The starting design is an antibody Fv set against a cation transporter from Clostridium, or possibly one domain of that protein.

Target sequence: MKSVLRVGNICSVNDVNKVRNVVSQNEGVVACYINKENKIVEIIYDNYLLKLDDIIESIESLGYFIE

Starting design: VH: QVQLVQSGAEVKKPGSSVKVSCKASGGSISENPVSWVRQAPGQGLEWMGWIVGLTDIINYAQKFQGRVIITADESSNTAYMELNSLKSEDTAVYYCAKDELERLGPGQPLKDIPMLIWGQGTMVTVSS VL: DIVLTQTPLSLPVSLGDQASISCRSSQSLLDGYGRTRLHWYLQKPGQSPKLLIYKVSNRASGVPDRFSGSGSGTDFTLKISRVEAEDLGVYFCSQDRDIRAITFGAGTKLELK

This is the structural model for those sequences.
């Protein structure tokens, strides 16, 4: 399953690292690609193990907001 | 289990400031949002803002923008809320409340549980 | 900000009654990702609020199964199948659809007749 999110307050490389880390902590994530300049987060994950709302909650738990 | 313990009650004059502390034990103050919520006597709950100490991301309710300062200190495991230019309508109980991550069953992902852990509240009285 | 309107504001009951509390939002709480972020809290007299139900229908750990939540879009309900004495207090709905503007309903006081 591939999902694409826009994370409005990704501004720095440190933000990219924190978002990648928290997404990757979810069991079932295969890959996470982040473009800092357009704030796009692309996530490849096993939809039998993990739902998109679980991934979004992880990102929001760090204070990042999904547009 | 995480517990939040807040500083003691305060009596303040109009125009002054108050700073309420919220100390965590059994877990980190910094890893999840910590909200500040107030309740005037006989009234409902009013969200003031939150901080995530790990990322230093802060949001304030529009009503309090410019008067409230929310901070977190990882070394003391304590969050703070400072409210400036106090008025009599600021008389309230002030709560800190922390989100928590829980695994809701074997093989389930961790879920963010909104405002699961609450402090005991701090009464702030503003009177002339 | 999203306004949450609770009805009734006061709900007198006898122990053992079923109770039903409504929360209506000024706009849909369903986001573009299929999430609905409506929560219920109970504040007993002299205590801090306590989470009962999150994301419409999920009971928090330790909450008895006589509590249930339902609803969608703008219209949500908390039900208590058989009211017990420890259920008395003020019930608040809350939304964090936009995590930058969290709001609460005005509360519903569940009290003995």
């Amino acid at each position: 399953m591939k999902s694409v999110l826009r994370v409005g307050n990704i501004c720095s490389v440190n933000d990219v690292n924190k978002v990648r880390n928290v997404v990757s902590q979810n069991e079932g994530v295969v890959a996470c690609y982040i473009n800092k300049e357009n704030k796009i987060v692309e996530i490849i994950y096993d939809n039998y193990l993990l739902k998109l709302d679980d991934i979004i909650e992880s990102i929001e738990s760090l204070g990042y907001f999904i547009e | 289990q995480v517990q939040l313990v807040q500083s003691g009650a305060e009596v303040k004059k109009p125009g002054s400031s108050v700073k309420v502390s919220c100390k965590a034990s059994g877990g980190s103050i910094s890893e999840n949002p910590v909200s500040w919520v107030r309740q005037a006597p006989g009234q409902g709950l009013e969200w003031m803002g939150w901080i995530v100490g790990l990322t230093d991301i802060i949001n304030y309710a529009q009503k309090f923008q410019g008067r409230v300062i929310i901070t977190a200190d990882e070394s003391s495991n304590t969050a703070y809320m400072e409210l400036n230019s106090l008025k009599s309508e600021d008389t309230a109980v002030y709560y800190c409340a922390k989100d928590e991550l829980e695994r809701l069953g074997p093989g389930q992902p961790l879920k963010d549980i909104p405002m699961l852990i609450w402090g005991q509240g701090t009464m702030v009285t503003v009177s002339s | 900000d999203i306004v949450l309107t609770q009805t009734p504001l006061s709900l007198p009951v006898s122990l053992g009654d079923q109770a039903s509390i409504s929360c209506r939002s000024s706009q849909s709480l369903l986001d573009g990702y299929g999430r609905t972020r409506l929560h219920w809290y109970l504040q007993k007299p002299g205590q801090s609020p306590k989470l009962l139900i999150y994301k419409v229908s999920n009971r928090a750990s330790g909450v008895p199964d006589r509590f249930s939540g339902s609803g969608s879009g703008t219209d949500f309900t908390l039900k208590i199948s058989r009211v017990e004495a420890e259920d008395l207090g003020v019930y608040f709905c809350s939304q964090d659809r936009d995590i930058r503007a969290i709001t609460f309903g005005a509360g519903t006081k569940l009290e003995l007749k």

Numbering runs sequentially along each chain and follows no antibody convention. Binder residues are marked VH or VL, and the rest belong to the target. Both the structures and the changes in binding are computed predictions, with nothing measured in the lab.

The Fv straddles an acidic target helix and the loop that follows it. VH P33 rests on S61, while VH W50, V52, T55 and I57 of CDR-H2 cover the target from L62 to Y64. Basic side chains meet the helix's acids: VH K111 pairs with D54, VL K55 with D53 and E57, VL R37 with E57, and VL R35 with E60. VL Y33 lies on a hydrophobic patch, and CDR-L3 reaches F65. This design is our first reference, and any mutant that ranks better takes over that role.

The first mutant combines VH N32K with VL R35P, and it ranks worse. VH residue 32 only grazes S61 in either form. In CDR-L1, proline keeps the arginine's contact with D53 but loses I56 and the salt bridge to E60, which VL R37 picks up. CDR-H3 also loses contacts. The missing charge and a stiffer loop are plausible causes, although the two replacements cannot be separated.

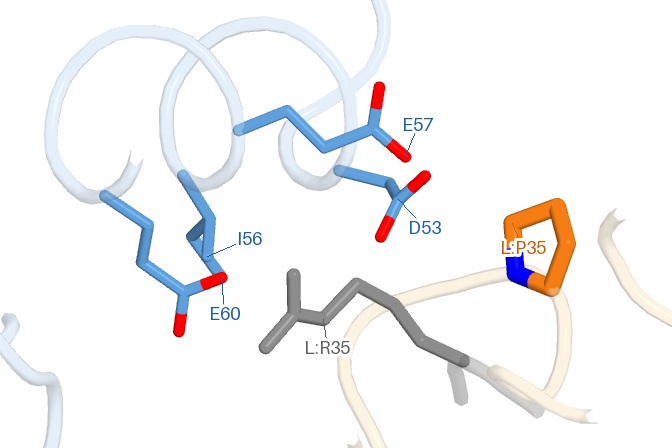
VL R35P is shown near D53, I56, E57 and E60, with the old side chain gray, the new one orange and target residues blue. The close-ups each come from a single predicted structure, whose polar contacts are dashed; a bond that most other predictions lack is treated as absent in the text.

With VL Y33F, predicted binding is far weaker. The CDR-L1 tyrosine lies against L5, L52, I56 and I66 and hydrogen-bonds to the backbone of E67. Phenylalanine loses that bond and the L52 contact, and some packing elsewhere goes too. Since only a hydroxyl is removed, we infer that it anchors the ring on this patch.

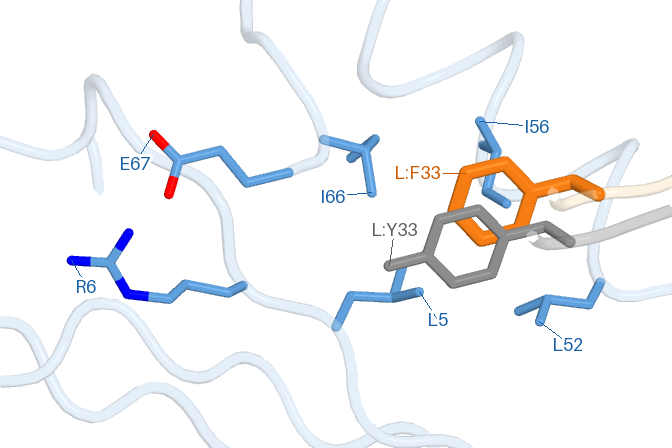
VL Y33F is shown among L5, L52, I56, I66 and E67.

At the same position, VL Y33R ranks worse. Arginine reaches I56 and I66 but gives up L5, L52 and the bond to E67. Its charge may suit the acidic surroundings, which could explain why it costs less than phenylalanine. Neither substitute reproduces tyrosine's combination of broad packing and a hydrogen bond.

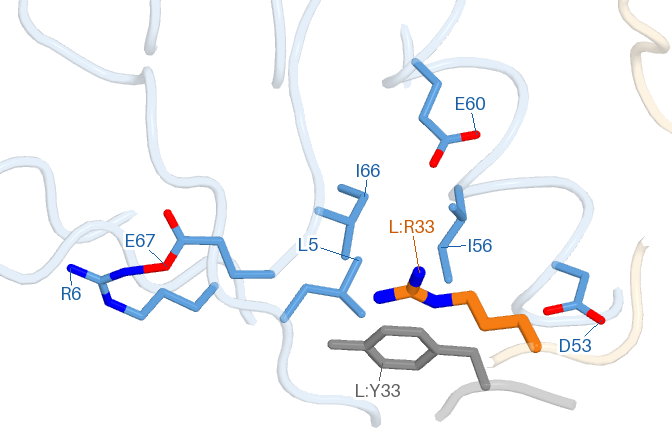
VL Y33R is shown with L5, D53, I56, E60, I66 and E67.

In CDR-L3, VL I99Q ranks better and becomes the reference. Isoleucine touches E60 and F65, whereas glutamine here touches only E60, and VL R37 switches its salt bridge from E57 to E60. A polar amide is probably a more comfortable neighbor for the carboxylate than a hydrocarbon is.

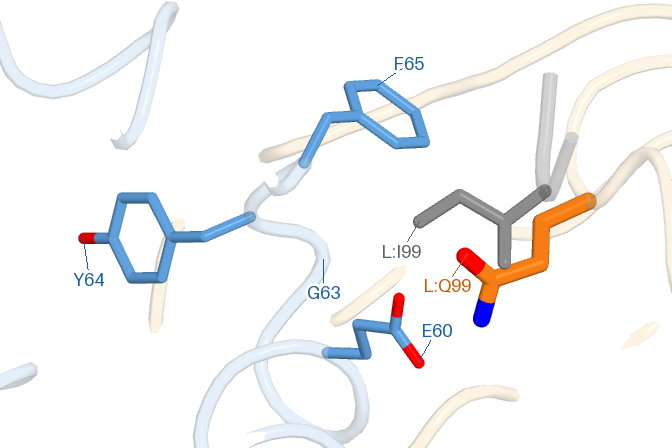
VL I99Q is shown beside E60, G63, Y64 and F65.

The CDR-H2 replacement VH I57F gives weaker predicted binding. The ring keeps isoleucine's contacts with G63 and Y64 and adds N9. Across the interface, VL Y33 regains its bond to E67, absent in the current reference, but VL R37 loses its bridge to E60. The bulkier residue may shift how the Fv sits, though the contacts give no clear explanation.

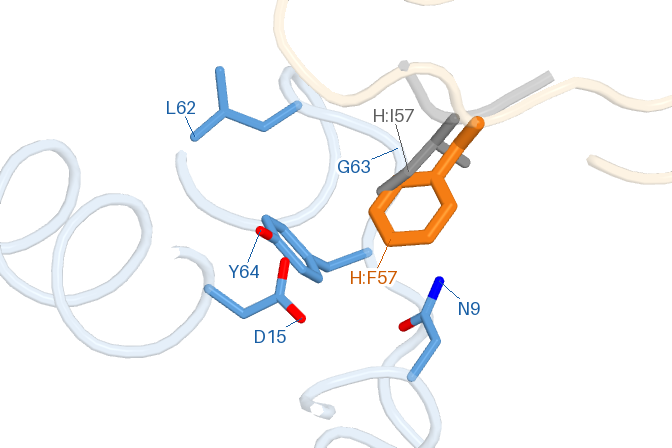
VH I57F is shown near N9, G63 and Y64.

A mutant carrying VH P33S and VH L110Y ranks far worse. In the reference, the CDR-H1 proline rests on S61 and the CDR-H3 leucine on Q25. The mutant cannot be placed reliably on the target, so there are no new contacts to read. Losing proline could loosen CDR-H1, but this pair alone cannot tell us which replacement is responsible.

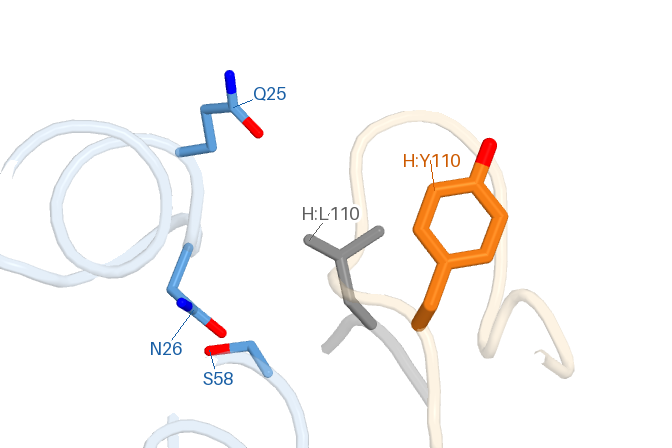
VH L110Y is shown with Q25, N26 and S58.

VH D112L, in CDR-H3, makes predicted binding stronger and is carried forward. Both residues form a backbone hydrogen bond with E57. Aspartate also lies against that glutamate, whereas leucine settles on E60 and S61, and the bond from VL Y33 to E67 returns. The likely benefit is that a negative charge leaves an acidic surface and a side chain able to cover the helix takes its place.

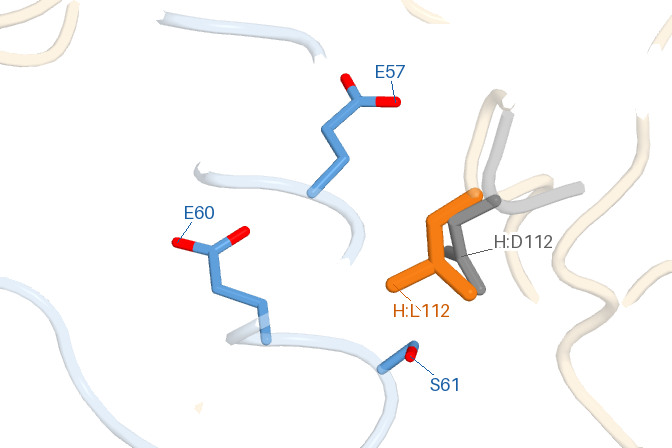
VH D112L is shown against E57, E60 and S61.

Next, VH P33G ranks worse. Proline's ring sits against S61, which glycine hardly reaches. Glycine also frees the backbone, so the cost may come from both lost packing and added flexibility. That reading fits the earlier mutant with serine here.

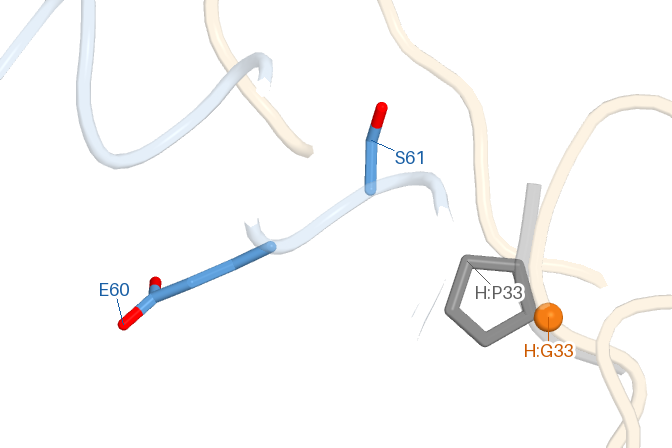
VH P33G is shown beside E60 and S61.

Pairing VH L54Y with VH L110Y gives a mutant that ranks better, and both replacements enter the reference. In CDR-H2, leucine touches only K18, while tyrosine lies against K18 and L62 and has a backbone hydrogen bond with K18. In CDR-H3, a leucine that now only skims Q25 and its surroundings gives way to a ring resting on Q25. Larger side chains may fill these edges of the site more fully, though neither is tested alone. Since VH Y110 is acceptable here, VH P33S becomes the likelier cause of the earlier setback.

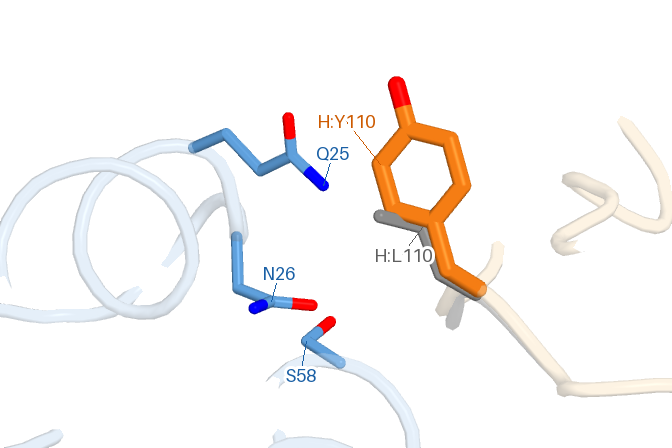
VH L110Y is shown near Q25, N26 and S58.

When VH R103N and VH K111N are made together, predicted binding is far weaker. The arginine forms a salt bridge with E27, and the lysine bridges to D53 and D54. Of their substitutes, VH N103 has no stable partner and VH N111 merely brushes E57. New packing by VH L101 and VH Y110 does not compensate. Charge pairing by CDR-H3 appears important, though we cannot divide the loss between the positions.

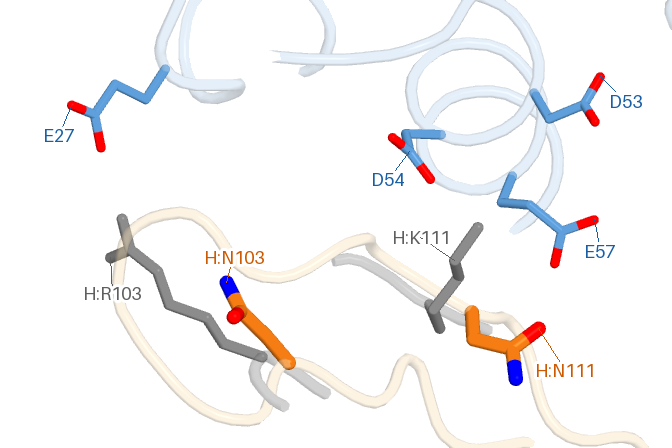
VH K111N and VH R103N are shown with E27, D53, D54 and E57.

Restoring two starting residues, through VH L112D and VL Q99I, ranks far worse. Aspartate keeps the backbone bond with E57 but loses leucine's packing along E57, E60 and S61. VL residue 99 touches F65 in either form. Elsewhere, VH W50 leaves F65, VH L101 leaves S58, and VL R35 loses a bridge to E57. The result agrees with the gains seen when the leucine and glutamine are introduced separately.

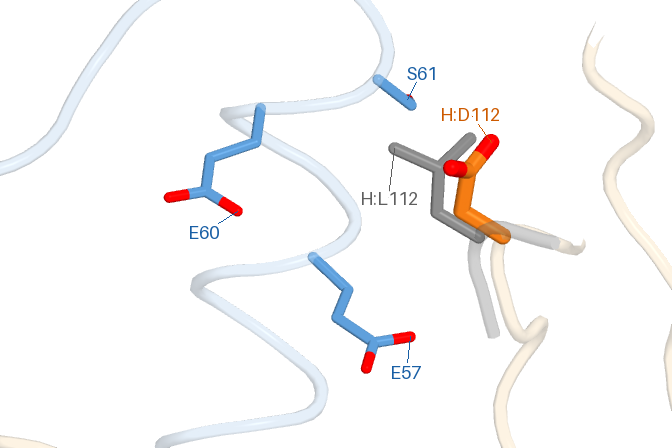
VH L112D is shown beside E57, E60 and S61.

The combination of VH Y54L and VH E102I ranks about the same, so the reference stays. Leucine keeps its contact with K18 but loses the backbone bond and L62. VH residue 102 has no lasting target contact either way, and VL Q99 picks up E60. This suggests that VH Y54 is dispensable, unless the second replacement masks a loss.

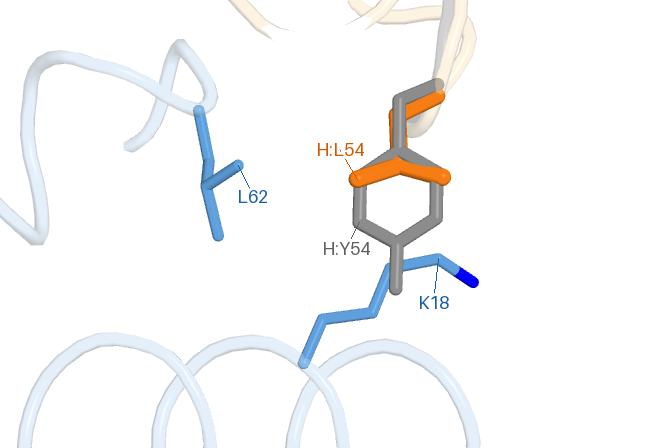
VH Y54L is shown with K18 and L62.

For VH L112E, predicted binding is far weaker. The backbone bond with E57 and the contact with S61 survive, but the new carboxylate sits close to that of E60, and VH L101 comes away from S58. Both acidic residues fare worse than leucine here, which points to charge repulsion along with poorer packing.

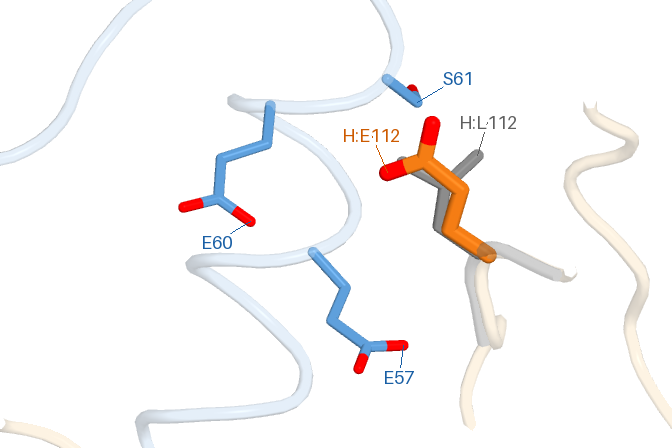
VH L112E is shown near E57, E60 and S61.

Back in CDR-H1, VH N32L ranks far worse. Both side chains scarcely reach S61, so direct contact does not explain the drop. The losses appear in CDR-H3, where VH L101 leaves S58 and S61 and VH L112 leaves E60. Asparagine may help support the neighboring loop, an idea compatible with the earlier mutant carrying lysine here.

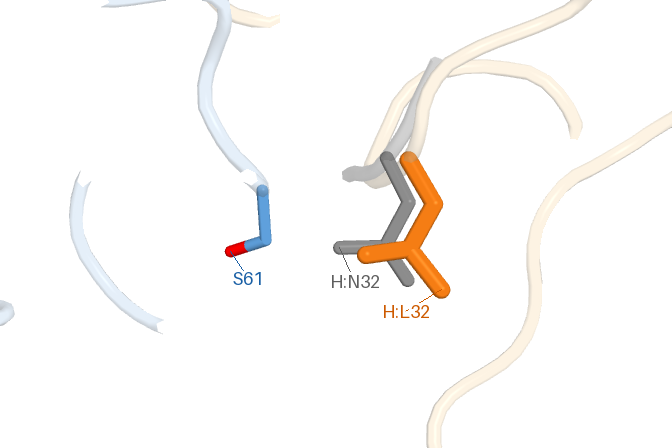
VH N32L is shown beside S61.

With VH V52W and VH I57A together, the mutant ranks far worse. In the reference, valine fits against L62 and isoleucine against G63 and Y64. No dependable arrangement of the mutant complex emerges. Tryptophan may be too large and alanine may leave a gap, but neither effect is isolated.

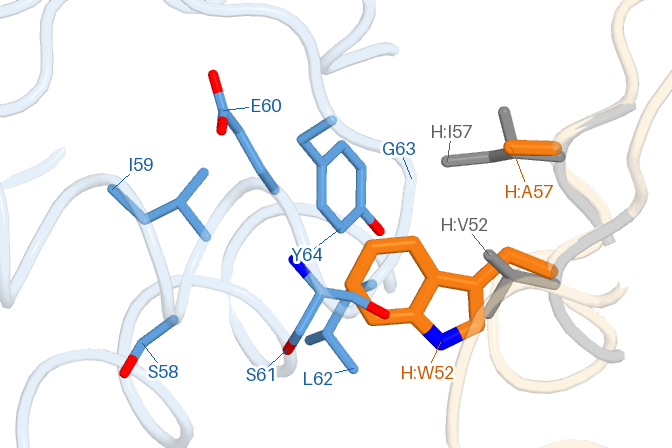
VH V52W and VH I57A are laid onto the reference pose, alongside target residues S58 through Y64.

The best design overall carries VH L54Y, VH L110Y, VH D112L and VL I99Q. It ranks far better than the starting design, and its interface is predicted with confidence.

Final design: VH: QVQLVQSGAEVKKPGSSVKVSCKASGGSISENPVSWVRQAPGQGLEWMGWIVGYTDIINYAQKFQGRVIITADESSNTAYMELNSLKSEDTAVYYCAKDELERLGPGQPYKLIPMLIWGQGTMVTVSS VL: DIVLTQTPLSLPVSLGDQASISCRSSQSLLDGYGRTRLHWYLQKPGQSPKLLIYKVSNRASGVPDRFSGSGSGTDFTLKISRVEAEDLGVYFCSQDRDQRAITFGAGTKLELK

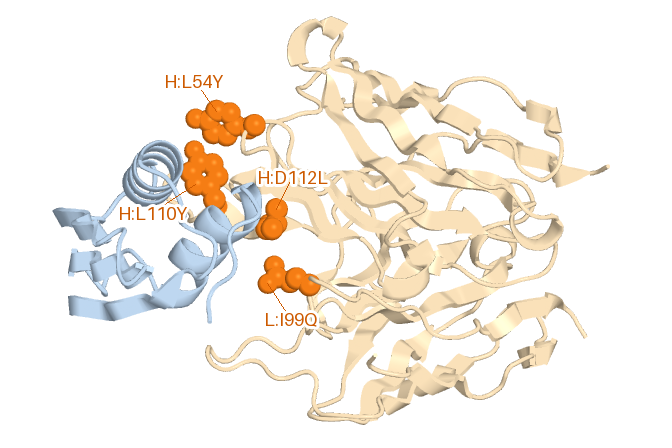
The whole final complex is shown with the target pale blue, the binder pale orange and side chains that differ from the start as orange spheres.

Against this target, the predictions favor positive charges around the acidic surface: VH R103 for E27, VH K111 for D53 and D54, and VL R35, R37 and K55 for the target's E57 and E60. Close to those glutamates, they prefer leucine over an acid at VH 112 and polar glutamine over isoleucine at VL 99. The hydrophobic patch is best served by tyrosine at VL 33, whose hydroxyl can reach the E67 backbone.

From S61 to F65, the favored surface keeps VH P33 and the CDR-H2 set of VH W50, V52, T55 and I57, with VH N32 retained despite its faint contact. Tyrosines at VH 54 and 110 help as a pair, although the one at VH 54 may be optional. The predictions argue against placing an acid at VH 112, stripping the basic residues from CDR-H3, removing the hydroxyl of VL Y33, making CDR-H1 more flexible, or greatly resizing the aliphatic side chains that face L62 to Y64.